The target was a putative restriction endonuclease domain-containing protein from Pirellulales: MSIVSQTVATPPVALVLPALELPPVRNEEPTRKRWTRAEYYRLAEQGWFLNQRVELIDGEIVQLSPPSPPHSFSSDEIRDIFQSLFGDEYWVRMQLPLSHGEYSQPEPDVSVVRGSRKDFQKAHPKSAVLVVEVSRTSLDYDTQTKPQLYAAMGVPEYWVLDLVHRQLIVHRQPLRDESNFGAGYGSVIVLNEEDSVAPLEKPTASITVGAVLPSQE

The starting design was a 92-residue minibinder: MPDDRRDWLLKLFKRQVRRFANRFKNKKGKIAEEDLEEMEKKLEKVIENLSKDGGKAAYELQFERSPGKDGEFIVRIRNGNQEKTLVFRLAR

Co-folded model of the target and the binder:
């Protein structure tokens, strides 16, 4: 036991302070709290997100739906294809975080990062060469908010696999600005399930969109 | 193309055009809502015309700045071998 660990002998500051020169009172509208990544981890360590899937997007803690069987199928098919295609010079990741600045930590369904997992033992990757979101109920979010974030992170290529319309939406040519959500992609390609695509990093590949979609029926 | 998928594609492309116009314009000033609505109507007509061949071909949307013309940008829309270019001028 430490007798002198943190004891302060002075009275509480509020009791002895001289009159402060406070700024004039202004009418202020309340703002939403932006959670930092540091605060986000403190909440997680305290169990606030137990049994919940969450991510941090521009200071907002966003709850994710549990993956459905079609979502899991497509994510795994994409992971398997990417594992073979990208090889040992890349780390193909499922539902693992990327970090961006002080206020964002997305957890994309699939991300491809140059290097090995040994390179990231002390910090999450800050970008990826390719990010994929498999989308059913969050399509507007995945095609509006997420492209802005991934473009601001400098991700050169972002895919949304749209399970509802059975299509692949490919974003390329990130356009960055001073804000995380003022960015976007200068190229958007919408592919049918009969079309094929190649990642920019692997231009000789041919991935048929239908091959990563679940069966109809 | 089914009507619901075409409607969704149009919604996506309208949002992308509006985002690009607003991003470009925020460096030069704001675009009037009437101009944005006119851009969206032109885009709608282009998509309608490109879809008449019953095409399941991929759709591409590409943004470019007009060379040498501040306050002007180009939207290229492709469907298979077809391409249409729209030129949009920002308010001065």
């Amino acid at each position: 036991m430490s007798i002198v660990s943190q004891t302060v002998a002075t009275p509480p500051v509020a009791l002895v302070l001289p009159a402060l020169e406070l700024p004039p009172v202004r009418n202020e509208e309340p703002t939403r709290k932006r959670w930092t990544r540091a605060e986000y981890y403190r909440l997680a360590e305290q169990g606030w997100f137990l049994n919940q899937r969450v991510e941090l997007i521009d200071g907002e803690i966003v709850q994710l739906s549990p993956p459905s069987p079609p979502h899991s199928f497509s994510s795994d098919e994409i992971r398997d294809i990417f594992q073979s295609l990208f090889g040992d010079e890349y780390w193909v990741r499922m539902q693992l975080p990327l970090s961006h600045g002080e206020y964002s930590q997305p957890e994309p369904d699939v991300s491809v990062v140059r290097g090995s997992r040994k390179d990231f033992q002390k910090a999450h990757p800050k970008s990826a060469v390719l990010v994929v979101e498999v989308s059913r109920t969050s399509l507007d979010y995945d095609t509006q908010t997420k492209p802005q974030l991934y473009a601001a992170m400098g991700v050169p290529e972002y895919w949304v696999l749209d399970l509802v319309h059975r299509q692949l939406i490919v974003h390329r040519q990130p356009l960055r600005d001073e804000s995380n959500f003022g960015a976007g992609y200068g190229s958007v390609i919408v592919l049918n399930e009969e079309d094929s695509v190649a990642p920019l990093e692997k231009p000789t590949a041919s991935i048929t969109v239908g091959a990563v979609l679940p069966s109809q029926e | 193309m089914p009507d619901d998928r075409r409607d969704w594609l149009l919604k996506l492309f309208k949002r992308q055009v509006r985002r690009f116009a607003n991003r470009f314009k925020n460096k030069k000033g704001k675009i009037a809502e009437e101009d944005l609505e006119e851009m969206e109507k032109k885009l709608e007509k282009v998509i309608e015309n490109l879809s008449k061949d019953g095409g399941k071909a991929a759709y591409e949307l590409q943004f470019e700045r007009s060379p040498g013309k501040d306050g002007e940008f180009i939207v290229r829309i492709r469907n298979g071998n077809q391409e249409k270019t729209l030129v949009f001028r920002l308010a001065r």

The binder's first strand paired with target strand residues G186 to V190, while its first helix lay across a surface that included target L139, D140, H165, I169 and L175. Below, residues numbered above 100 are the target's and all others the binder's. All structures and binding outcomes were computed predictions, not experimental measurements. Each candidate was made from, and compared with, the best design so far, called the reference.

The first candidate was R23I+K56N+F88L. Helix residue R23 had rested against target L175, the backbone of loop residue K56 had hydrogen-bonded to N192, and F88 had no lasting target contact. The candidate was predicted to outperform the starting design and became the reference. I23 lay against A183 and G184, N56 kept the backbone bond, and L88 stayed off the interface. A compact hydrophobic group may have suited those small loop residues, although no substitution was tested alone.

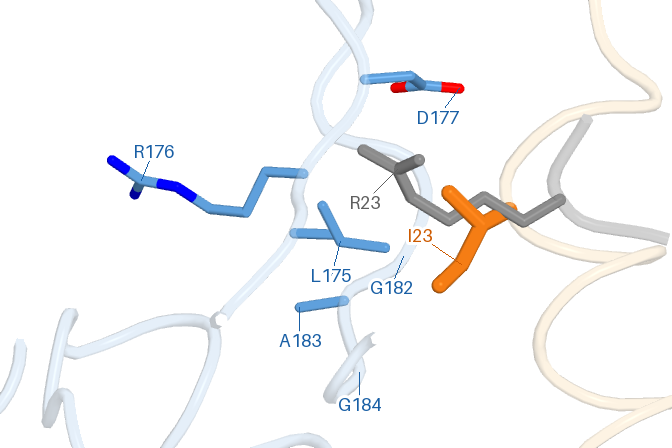
R23I near target L175, A183 and G184, with the old side chain gray, the new one orange and target residues blue. Dashes in these pictures mark polar contacts in a single prediction; a bond that most other predictions lack is treated as absent in the text.

R15L+L61K replaced a helix arginine that had formed a salt bridge with target D140 and touched Q144, and a strand leucine whose backbone had paired with V188. The variant was modelled as a far worse binder than the reference. L15 kept only the Q144 contact, while K61 stayed paired and pressed against V188. Both the lost salt bridge and a charge beside a hydrophobic valine were plausible costs.

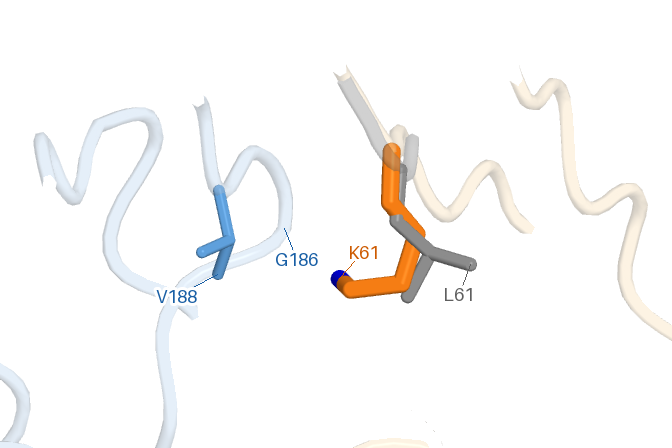
L61K with target G186 and V188.

F13W enlarged a helix residue that had only grazed target V188 and V190. It rendered the binder less potent in predicted binding. W13 made no persistent target contact, suggesting that the larger ring did not fit usefully there.

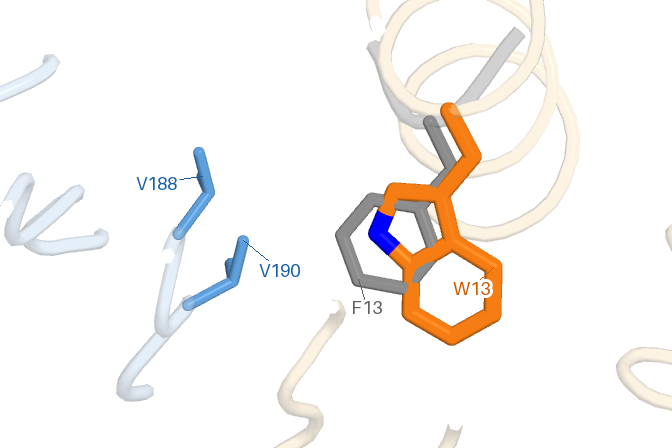
F13W with target V188 and V190.

F20L altered a helix residue that had leaned on target L175. Binding was expected to be on par with that of the reference, which was retained. L20 instead met G184, Y185 and G186, apparently trading one contact surface for another of similar value.

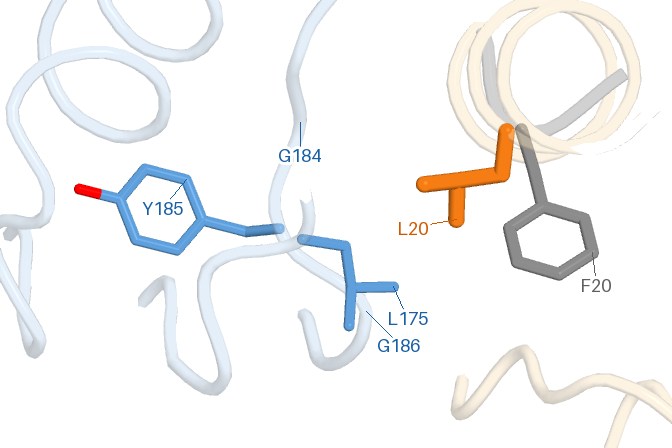
F20L with target L175, G184, Y185 and G186.

Q16W replaced a helix glutamine lying against target V188. Introducing it decreased predicted affinity. W16 touched G186 and V188 and hydrogen-bonded to the Y185 backbone, but binder E60 lost its bond to S187. The bulky ring may have disturbed the neighboring strands.

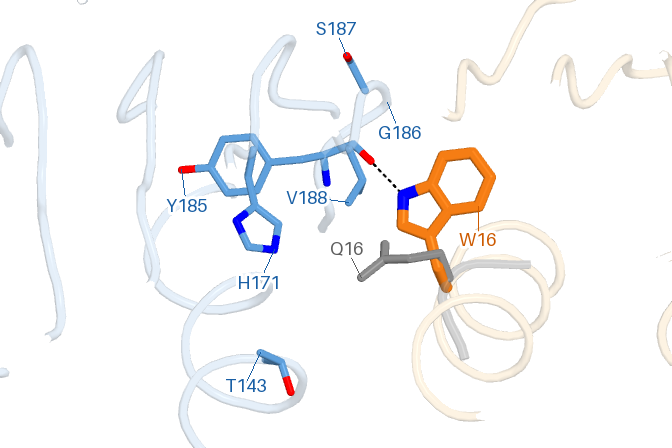
Q16W with target Y185, G186, S187 and V188.

R5K+L9Y+R15H changed the first helix, where R5 had hydrogen-bonded to target Q167, L9 had touched V190, and R15 had engaged D140 and Q144. This candidate underperformed the reference in the prediction. K5 bonded to N192, Y9 remained on V190, and H15 kept Q144 but lost the salt bridge; the E60 bond to S187 also disappeared. Histidine, shorter and mostly uncharged, was probably a poor partner for D140, though its effect was not isolated.

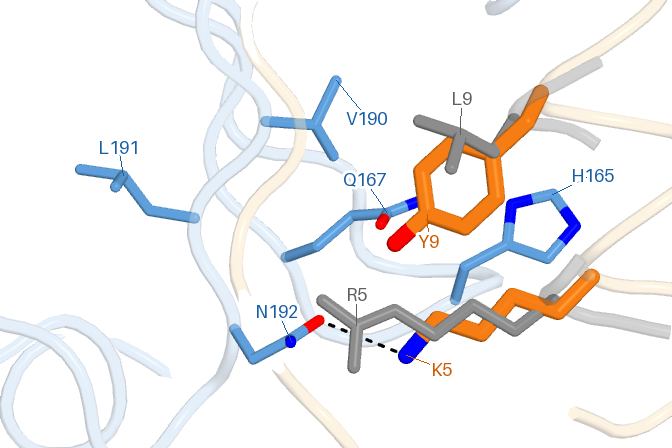
R5K and L9Y with target Q167, V190 and N192.

F20D put an acidic side chain in place of the ring that had contacted target L175. The variant was a better predicted binder and became the reference. D20 still touched L175, while binder L12 gained contact with T143, F13 settled against V188, and Q16 hydrogen-bonded to the G186 backbone. Since leucine had made no difference, a short polar residue may have let the helix seat more closely.

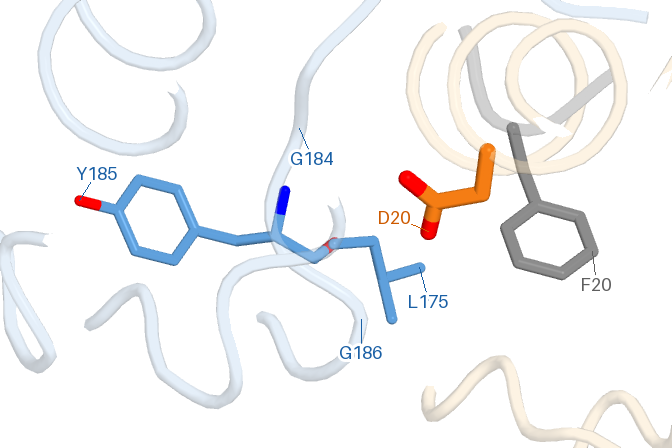
F20D with target L175, G184, Y185 and G186.

Next came L12Y+Q16R+K27Q. L12 had touched target T143, Q16 had engaged G186 and V188, and loop residue K27 had brushed D177 and S179. The substitutions made modelled binding far weaker. The binder shifted: Y12 reached V188 as well as T143, R16 bonded to the Y185 backbone, and Q27 met N180, while F13 and D20 lost their contacts. Larger residues at 12 and 16 may have pushed the helix out of place.

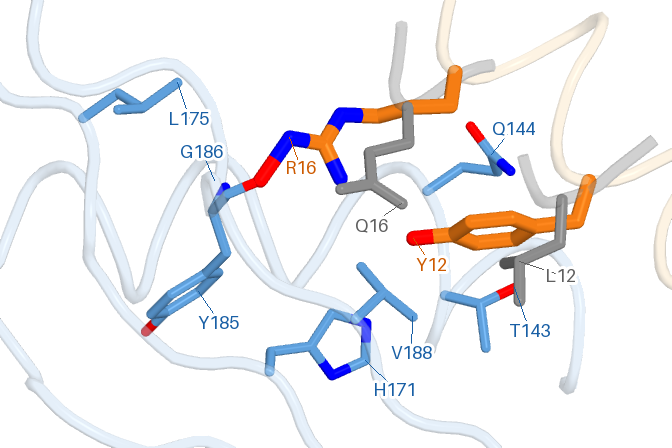
Q16R and L12Y with target T143, Y185, G186 and V188.

W8N+I23S+F63S exchanged hydrophobic residues for small polar ones. W8 had covered target L139, H165 and I169, I23 had lain against L175, D177, G182 and A183, and the F63 backbone had paired with G186. Binding was expected to be weaker than the reference's. In a shifted arrangement, N8 hydrogen-bonded to D162, H165 and Q167, both serines met F181, and S63 stayed paired. The new polar bonds probably did not repay the loss of buried hydrophobic surface.

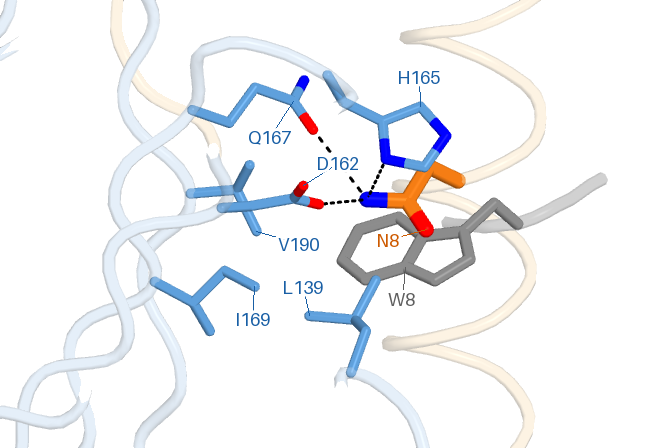
W8N with target L139, D162, H165, Q167 and I169.

In A21L+K27I+L61A, the original A21 had lacked stable target contact, K27 had skimmed D177 and S179, and L61 had paired with V188. Introducing these substitutions greatly decreased computed affinity. Neither L21 nor I27 engaged the target, and the binder moved although A61 kept its backbone bond. Leucine's bulk may have supported the strand, but the other substitutions could also have contributed.

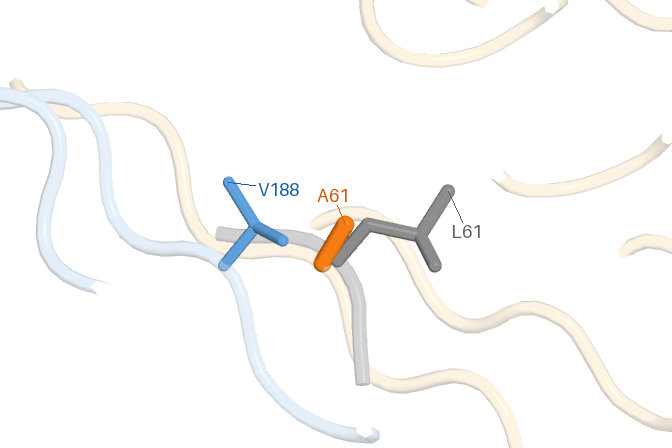
L61A with target V188.

V87T changed a third-strand residue with no regular target contact. The candidate was predicted to perform like the reference and was not adopted. T87 also stayed clear of the target, and its similarity in shape to valine probably made it tolerable.

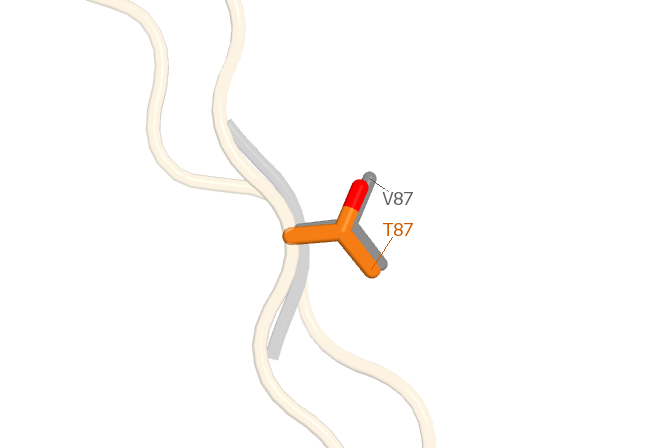
V87T, with no target residue close enough to be drawn.

D35S changed a second-helix residue away from the interface. The variant was modelled as a worse binder than the reference. S35 did not engage the target either, yet Q16 switched its bond from G186 to Y185, F13 lost V190, and A58 lost L191. The local contacts did not explain this result.

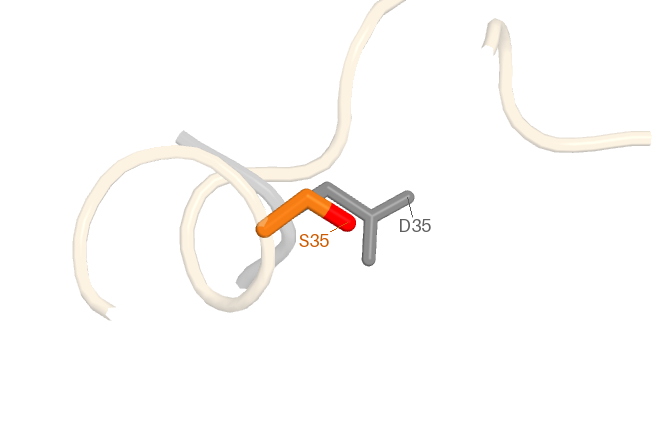
D35S, with no target residue close enough to be drawn.

L61D altered only the leucine whose backbone had paired with target V188. It rendered the binder far less potent in predicted binding. D61 paired with G186 instead, the binder shifted, and L12 and F13 lost their target contacts. Together with the lysine and alanine candidates, this suggested that a sizable hydrophobic side chain at 61 helped to stabilize the interface.

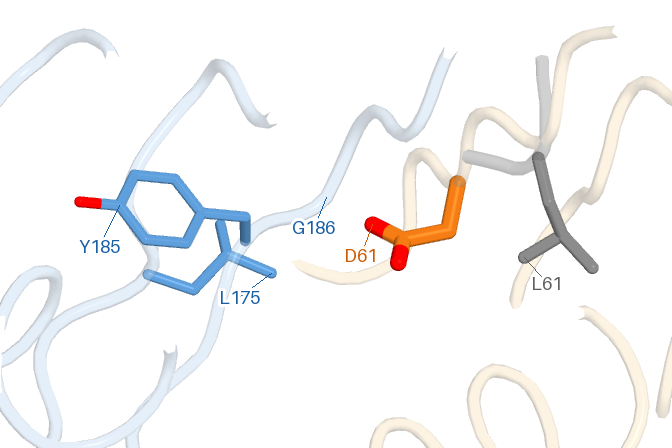
L61D with target L175, Y185 and G186, the old binder laid onto the new pose.

R5K+K30R exchanged basic residues: R5 had hydrogen-bonded to target Q167, and loop residue K30 had no sustained target contact. Binding was expected to be stronger, and this candidate became the reference. K5 bonded to the H165 backbone, W8 gained hydrogen bonds to D162 and H165, and L12 reached I169, although F13 lost V190. R30 remained off the interface. Lysine may have let W8 settle better, but R5K had also appeared in a weaker combination, and neither substitution could be credited alone.

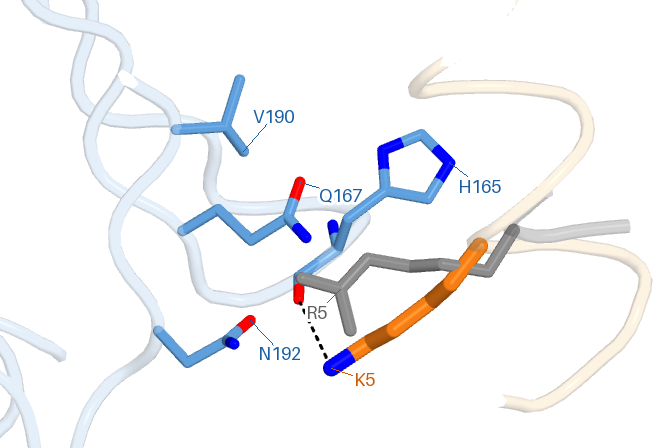
R5K with target H165, Q167, V190 and N192.

Y59F removed the hydroxyl from a strand residue whose backbone had paired with target V190. Introducing it left predicted affinity about unchanged, and the reference was kept. F59 preserved the pairing, which apparently did not depend on the hydroxyl.

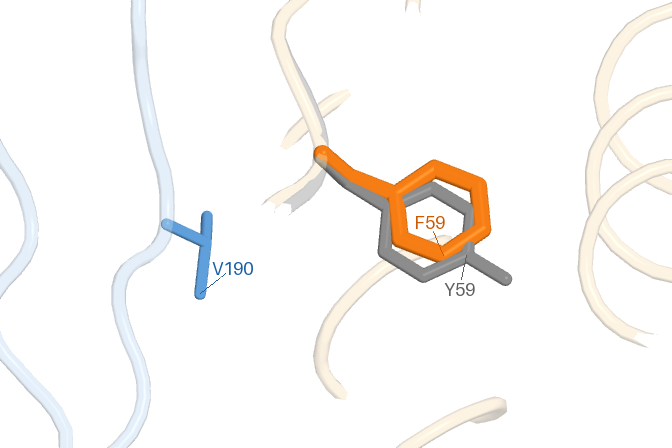
Y59F with target V190.

The best design overall carried R5K+F20D+R23I+K30R+K56N+F88L and was predicted to bind far better than the start, with a confidently modelled interface: MPDDKRDWLLKLFKRQVRRDANIFKNKKGRIAEEDLEEMEKKLEKVIENLSKDGGNAAYELQFERSPGKDGEFIVRIRNGNQEKTLVLRLAR

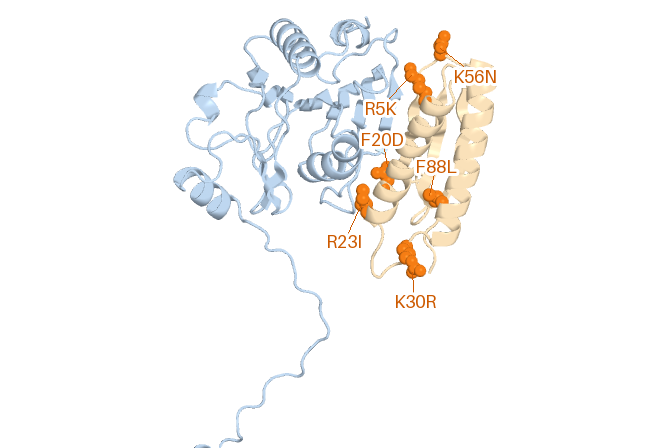
The final complex, with the target pale blue, the binder pale orange and side chains that differ from the start as orange spheres.

The predictions favored a binder that joined the target's strand and laid a helix beside it. Binder positions 59, 61 and 63 paired through their backbones with target V190, V188 and G186. Position 59 accepted tyrosine or phenylalanine, whereas 61 fared best as the hydrophobic leucine. Along the helix, the favored design placed tryptophan at 8 against L139, H165 and I169, basic residues at 11 and 15 beside D140, leucine at 12 against T143 and I169, and glutamine at 16 within reach of the G186 backbone. A short acidic residue at 20 and a compact hydrophobic one at 23 met the loop containing L175.

The predictions disfavored bulkier residues at 13 and 16, a charge at 61, and serine at the remote position 35. Less certainly, because the substitutions came in groups, they also disfavored enlarging 12, shrinking 61, losing the salt bridge at 15, and placing small polar residues at 8, 23 and 63. Every candidate that shifted the binder on the target was predicted to bind more weakly, whatever new contacts it made.